Mutating a minibinder against riboflavin kinase

Target, a metazoan riboflavin kinase: MISVLPLLVSGKVVKGFGRGGKDLGCPTANLDDEVLENLPKSLICGVYYGLARVGNGEVYKTALSIGLNPHYGNERKTLEVHLIDFHVADFYGSEIRVLIVGFIREMTAFISLDHLKAAIANDIAVSKEELPAELVDKFKIEYFSE

Starting binder, 80 residues: MKISDMSREQLEEFAKSDQGMFELSQRFLKALEERKGDSKLVVNSLLFKFVMDPPSWEEFIEFAKKFFSEDEVYEILREN

A model of the two together, with the target as the first chain:
């Protein structure tokens, strides 16, 4: 259990390396460096479930990953938000509000592409299962009413 | 065709598929771990990222060139 959760973060959507999860049906938003600098140390690397809103749009369920990249001889946390059932074509530069709700799993090695795709599908399924409509409605009122 | 026999152009074409990107990323990240000492967590995070949010070939090579010369990158990608 991670005591800082649920945790609300906001920032701007920036590009990572590519165009988001084109073959996985989950567009990916990368949050800017200011958000990353302020993440609690207790928020370990891994995959989480939560909710997100891009701009003034609808609230979507997410699977999100907190990982590490090399940065000037150091390791730096990253935050990537995978928007479930999101179909908006261009959202780079938009504001995004993200509620990180719970932990799914640690970041692991993958022995094959099929293994990796299965893990991602399971992450999405866990997010949907852990966020039934009643809980989503409660969180919308508490964290997304403005 | 074996990855070790591919030209640079053939590697670029191979990377357009999910399987190609996965395999080439694994080869690069193995070298990153073994030769630059990056942690398994960094390696696992980058593999996940490259598959979930695939770079263009130019972006992949530009990222890899932060750690190795261009010639070394292509040698690494062709290693088994």
């Amino acid at each position: 259990m991670i005591s800082v959760l649920p945790l609300l973060v906001s920032g701007k959507v920036v590009k990572g390396f590519g165009r988001g999860g084109k073959d996985l049906g989950c567009p990916t938003a990368n949050l800017d460096d200011e958000v990353l600098e302020n993440l609690p140390k207790s928020l370990i690397c891994g995959v989480y479930y939560g909710l997100a809103r891009v701009g003034n749009g609808e609230v979507y369920k997410t699977a999100l990953s907190i990982g590490l990249n090399p940065h000037y001889g150091n390791e730096r946390k990253t935050l990537e938000v995978h928007l479930i059932d999101f179909h908006v074509a261009d959202f780079y530069g938009s504001e995004i509000r993200v509620l990180i709700v719970g932990f799914i799993r640690e970041m692991t090695a993958f022995i094959s592409l099929d293994h990796l795709k299965a893990a991602i599908a399971n992450d999405i399924a866990v997010s949907k299962e852990e966020l039934p409509a009643e809980l989503v409605d409660k969180f919308k009122i508490e964290y997304f009413s403005e | 065709m074996k990855i070790s026999d591919m030209s640079r152009e053939q590697l670029e074409e191979f990377a357009k598929s999910d399987q190609g990107m996965f395999e080439l990323s694994q080869r690069f990240l193995k070298a990153l771990e073994e030769r630059k000492g990056d942690s398994k967590l960094v390696v696992n995070s980058l593999l996940f990222k490259f598959v979930m949010d695939p770079p263009s070939w130019e972006e992949f090579i530009e990222f890899a060139k932060k750690f190795f010369s261009e010639d070394e990158v292509y040698e690494i990608l062709r290693e088994n």

The site combines the target's glycine-rich loop around Phe17, strands bearing Asn30, Leu68, Pro70 and Glu80, and a loop and helix running from Met107 to Ile120. The binder meets it mainly through helix 3, with additions from helices 2 and 4 and nearby loops. All structures and binding effects here are computed, and confirming them would take experiments.

Each design is compared with the incumbent, the best design so far, and its mutations are carried forward only if it replaces that incumbent. Mutated residues belong to the binder, and the partners they contact belong to the target.

1. K49F/M52A alters helix 3, where Lys49 hydrogen-bonds to Asn30 and pairs with Glu80, and Met52 lies against Leu24, His82 and Ile120. Predicted binding is weaker. Phe49 keeps contact with Phe17 but loses the polar bonds, while Ala52 hardly reaches the target. Either loss could be responsible.

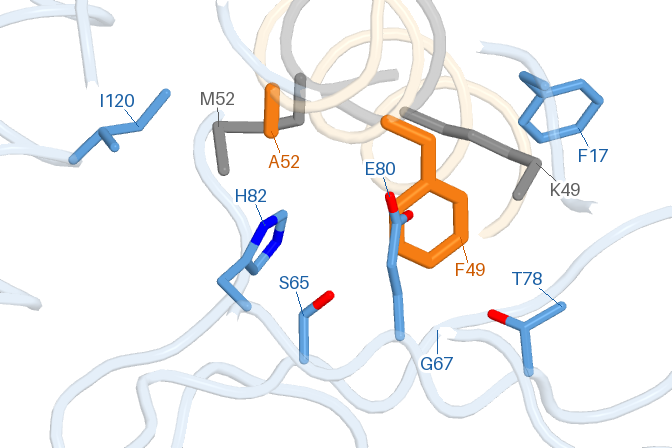
K49F/M52A near target Phe17, Glu80, His82 and Ile120, with old side chains gray, new ones orange and target residues blue. Only one of the repeated predictions is pictured each time, with dashes for its possible hydrogen bonds; the description keeps to bonds found in a majority of the models.

2. Q19E/S45D adds acids where Gln19 touches Leu113 and Ser45 hydrogen-bonds to the Leu68 backbone. The calculation disfavors the pair. Glu19 keeps its contact, but Asp45 loses the backbone bond, and binder Lys49 loses its bonds to Asn30 and Glu80. Aspartate may disturb this polar network, though its effect is not isolated.

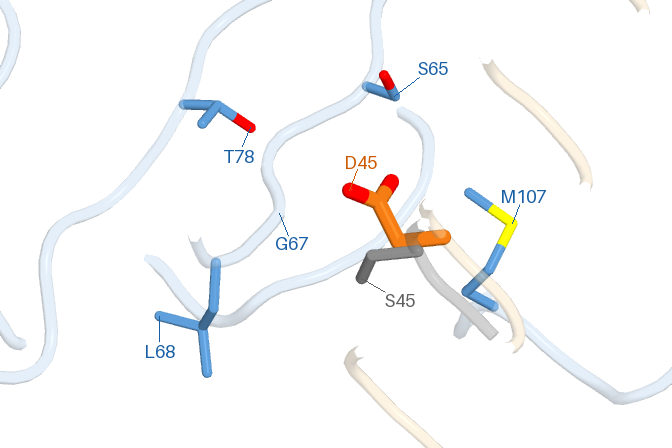
S45D beside target Ser65, Gly67 and Leu68.

3. P54S replaces a loop proline that only grazes target Phe17 through Gly20. Predicted binding is about the same. Ser54 is similarly peripheral, which may explain the indifference.

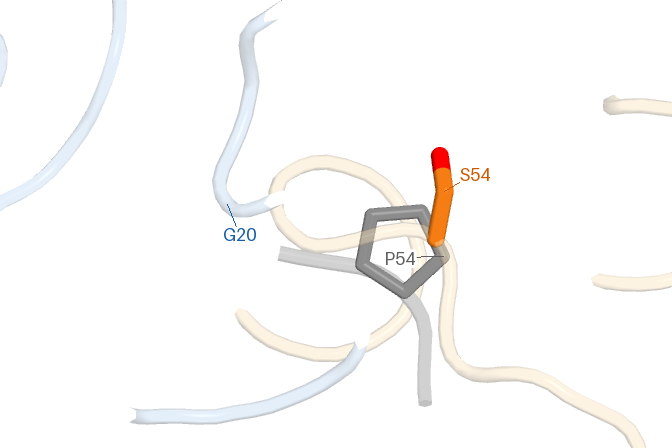
P54S near target Gly20.

4. F63Y adds a hydroxyl to a helix 4 ring resting on Phe17. The predicted effect is neutral. Tyr63 preserves the contact, suggesting that either aromatic ring serves.

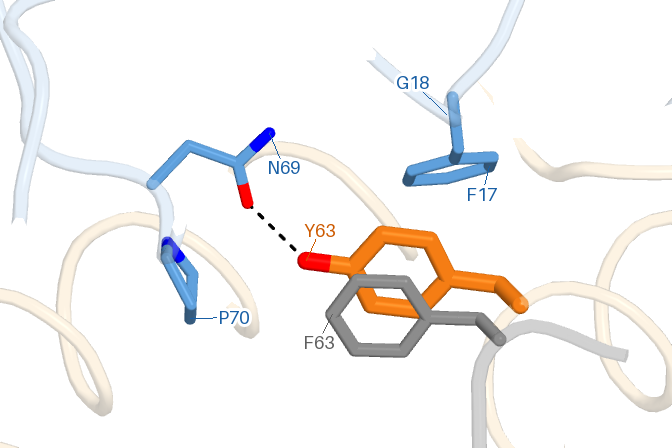
F63Y with target Phe17, Gly18 and Pro70.

5. F48K/V73I changes Phe48, which sits among His82, Met107, Phe110 and Ile120, and Val73, which has no lasting target contact. The calculation favors this design, and it becomes the incumbent. Lys48 retains Ile120 and hydrogen-bonds to Ser65, despite the nearby positive charge of target Arg105. A polar tip may suit this partly polar site, although Ile73, still off the interface, could contribute indirectly.

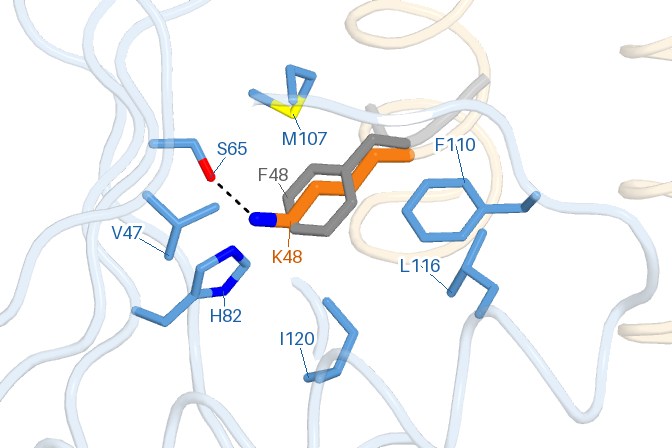
F48K among target Ser65, His82, Phe110 and Ile120.

6. F22M/F67H replaces Phe22, which contacts Phe110, Ser112, Leu113 and Leu116, and Phe67, which rests on Pro70. The mutations are expected to hurt. Met22 gives up Leu116, while His67 stays on Pro70. Poorer nonpolar packing at either position is a plausible cause.

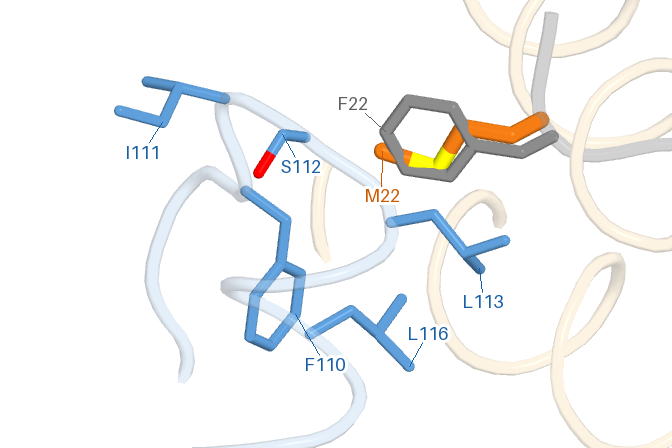
F22M beside target Phe110, Leu113 and Leu116.

7. L46I moves the branch point of a helix 3 side chain touching Pro70. The predicted effect is negative. Ile46 still meets Pro70, but the backbone of binder Ser39 loses its bond to Glu75, and binder Lys48 leaves Ile120. Branching nearer the backbone may shift how the helix sits.

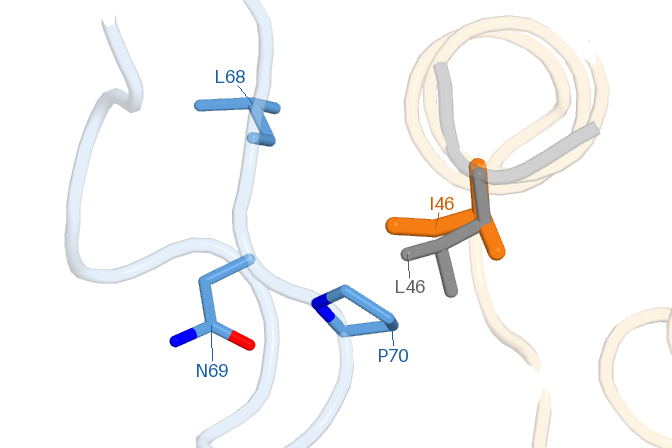
L46I with target Leu68, Asn69 and Pro70.

8. K48Y/D53T replaces Lys48, bonded to Ser65, and Asp53, bonded to the backbone of Phe17 and Gly20. The calculation shows no clear preference. Tyr48 lies against Val47, Ser65, Met107 and Ile120, and Thr53 meets Thr28. New packing and relief of repulsion near target Arg105 and Glu80 may offset the lost hydrogen bonds.

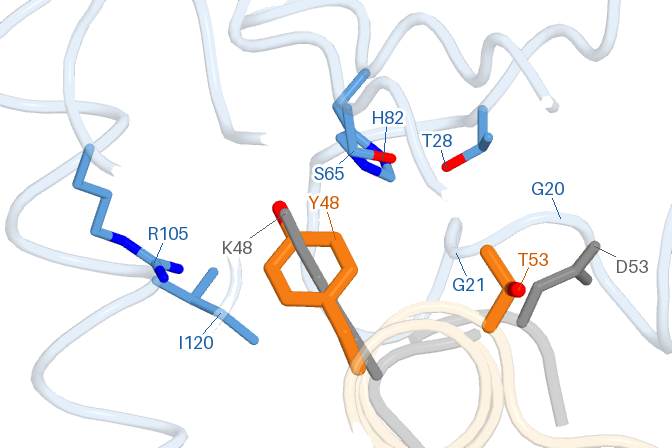
K48Y/D53T among target Thr28, Ser65, Arg105 and Ile120.

9. F22T/M52N puts smaller polar residues where Phe22 covers the Leu113 patch and Met52 contacts Leu24, His82 and Ile120. Predicted binding is far weaker. The complex cannot be modelled reliably, so new contacts are unknown. Removing nonpolar bulk from both places may leave too little to hold the binder in position.

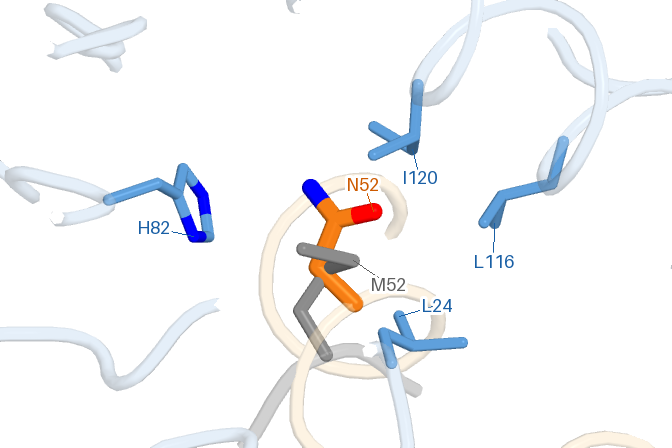
M52N overlaid on the incumbent's pose, with target Leu24, His82 and Ile120.

10. K49D reverses the charge of the lysine linked to Asn30 and Glu80. It is disfavored by the calculation. Asp49 still touches Phe17 but sets a negative charge beside Glu80. Binder Lys48 now pairs with that glutamate, apparently without making up for the lost bonds.

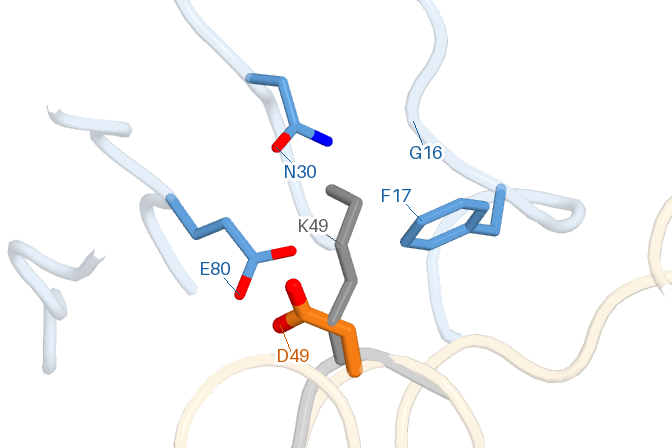
K49D near target Phe17, Asn30 and Glu80.

11. L47Q introduces an amide where Leu47 leans on Phe110. Predicted binding is stronger, making this the incumbent. Gln47 keeps that contact, reaches Leu116 and hydrogen-bonds to the Phe110 backbone. Adding a polar bond while still packing probably explains the gain, though neighboring contacts also shift.

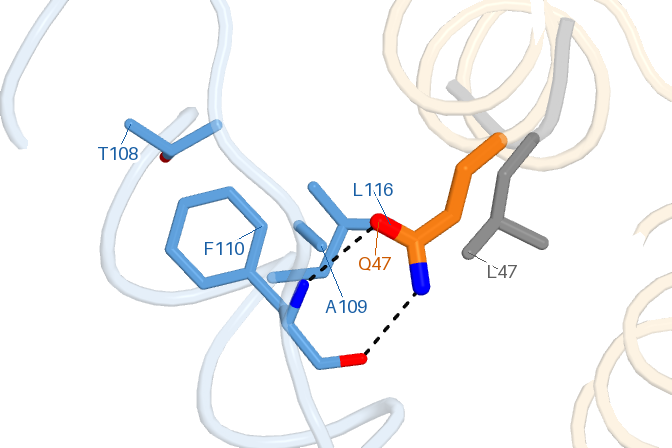
L47Q beside target Ala109, Phe110 and Leu116.

12. L46F/P54L enlarges Leu46, on Pro70, and replaces Pro54, which skims Gly18, Lys22 and Leu24. The calculation strongly disfavors the design. No trustworthy binding arrangement emerges, so contacts cannot explain the result. Crowding at target Pro70 or an altered binder loop are both possible.

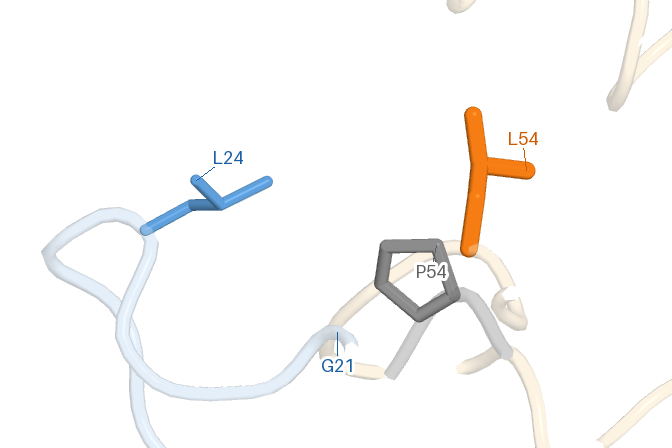
P54L overlaid on the incumbent's pose, with target Gly21 and Leu24.

13. D38F removes a loop carboxylate close to the similarly charged Glu75. Predicted binding is essentially unchanged. Phe38 settles against Pro70 and Glu75, but the contacts do not show why this brings no benefit.

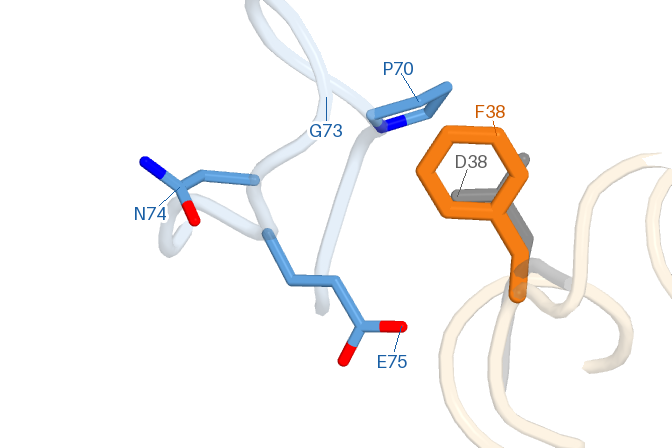
D38F near target Pro70 and Glu75.

14. S45K lengthens the small residue that fits against Gly67 and bonds to the Leu68 backbone. The mutation is expected to hurt. Lys45 gains a salt bridge to Glu80 but forfeits the backbone bond, and binder Ser39 loses a hydrogen bond to Glu75. Together with design 2, this suggests that serine's close fit matters more than either charge.

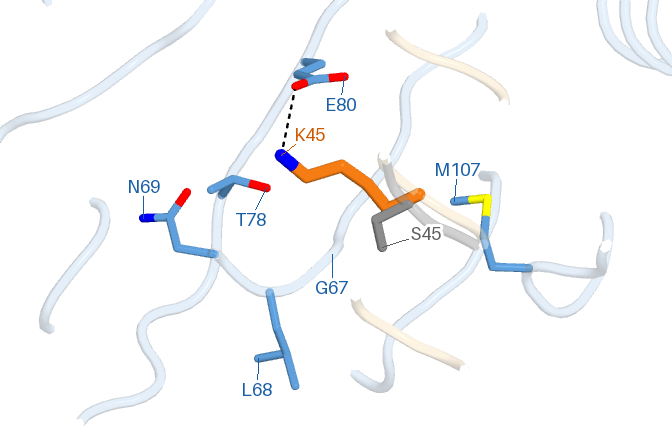
S45K with target Gly67, Leu68 and Glu80.

15. N44A/P54S shortens Asn44, which bonds to the Met107 backbone, and replaces the lightly engaged Pro54. The predicted effect is positive, and both mutations enter the incumbent. Ala44 loses the bond but still fits against Met107, Thr108 and Ala109, while Ser54 remains peripheral. P54S alone is neutral in an earlier background, so the small, helix-favoring alanine is the likelier cause.

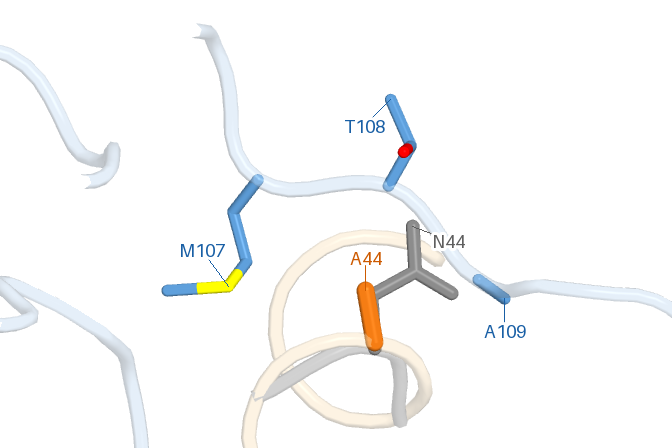
N44A beside target Met107, Thr108 and Ala109.

16. D18S/F22H alters helix 2, where Asp18 pairs with Lys117 and Phe22 contacts Ile111, Ser112 and Leu113. Predicted binding is much weaker. Ser18 loses the salt bridge, while His22 retains Leu113 and bonds to the Ile111 backbone. That bond seems a poor trade for the combined loss of charge pairing and hydrophobic character.

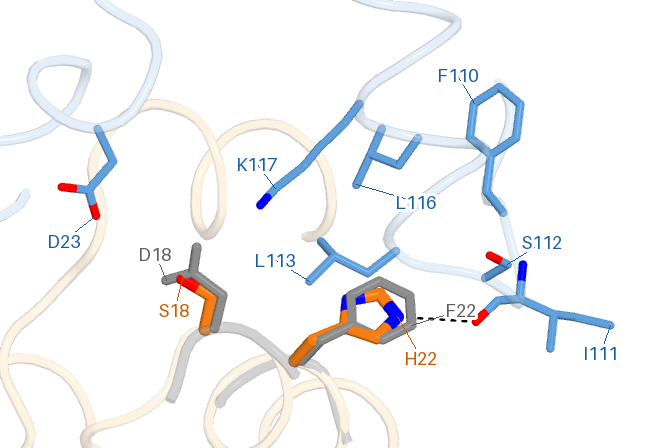
D18S/F22H with target Ile111, Leu113 and Lys117.

17. A44T/K49F changes Ala44, against Met107 through Ala109, and Lys49, the partner of Asn30 and Glu80. The predicted effect is strongly negative. Thr44 keeps the same neighbors, whereas Phe49 lies on Gly16 and Phe17 without polar bonds. Designs 1 and 10 point to the missing lysine, though threonine may add a cost within the helix.

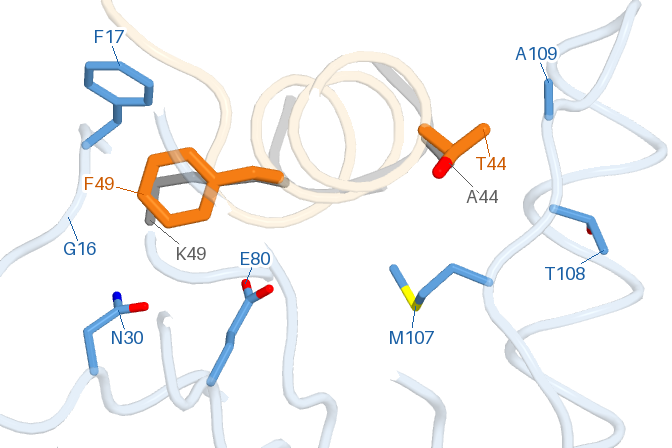
A44T/K49F with target Phe17, Asn30, Glu80 and Thr108.

18. S39R replaces a loop serine that hydrogen-bonds to Glu75 through its backbone and side chain. The calculation disfavors it. Arg39 forms a salt bridge with Glu75 instead, and binder Lys48 loses its bond to Ser65. Serine's short-range bonds may position the binder better than a long, flexible ion pair.

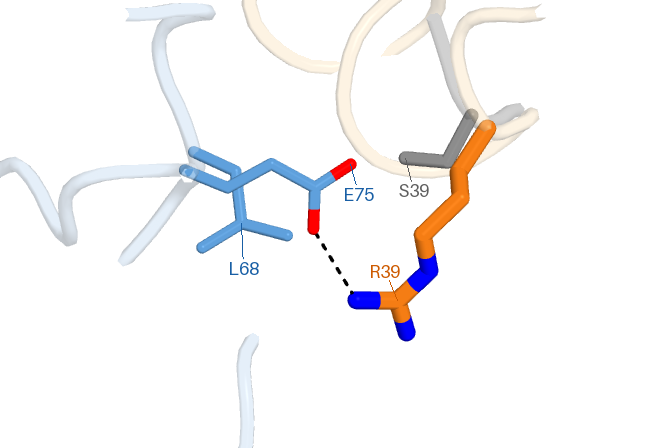
S39R near target Leu68 and Glu75.

The best design overall is design 15, which carries N44A/L47Q/F48K/P54S/V73I. Its predicted binding is far stronger than that of the starting binder, and its interface is modelled with confidence.

Final binder: MKISDMSREQLEEFAKSDQGMFELSQRFLKALEERKGDSKLVVASLQKKFVMDSPSWEEFIEFAKKFFSEDEIYEILREN

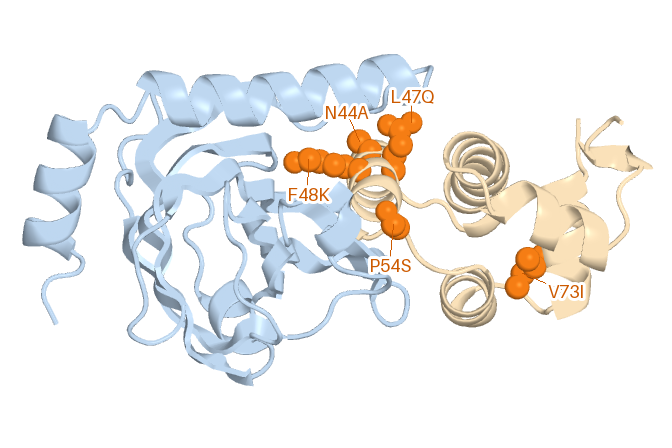
The final complex, with the target pale blue, the binder pale orange and side chains that differ from the start as orange spheres.

For this target, the predictions favor a central helix that combines close packing with well-placed polar groups. Binder Lys49 supplies a positive partner for target Glu80 and a hydrogen bond to Asn30. Binder Ser45 and Gln47 engage the target backbone at Leu68 and Phe110, and binder Ser39 holds Glu75. Position 44 appears to suit alanine, and position 48 a long side chain with a polar tip near target Ser65.

Around these, the favored design keeps binder Leu46 on Pro70, Phe22 on Leu113, Met52 against His82 and Ile120, an aromatic residue 63 on Phe17, and Asp18 paired with Lys117. The evidence for positions 18, 22, 44, 48 and 52 comes only from paired mutations. The predictions argue against removing Lys49, reshaping Leu46, stripping nonpolar bulk from positions 22 and 52, or exchanging the serines at 39 and 45 for charged residues, even when a new salt bridge results.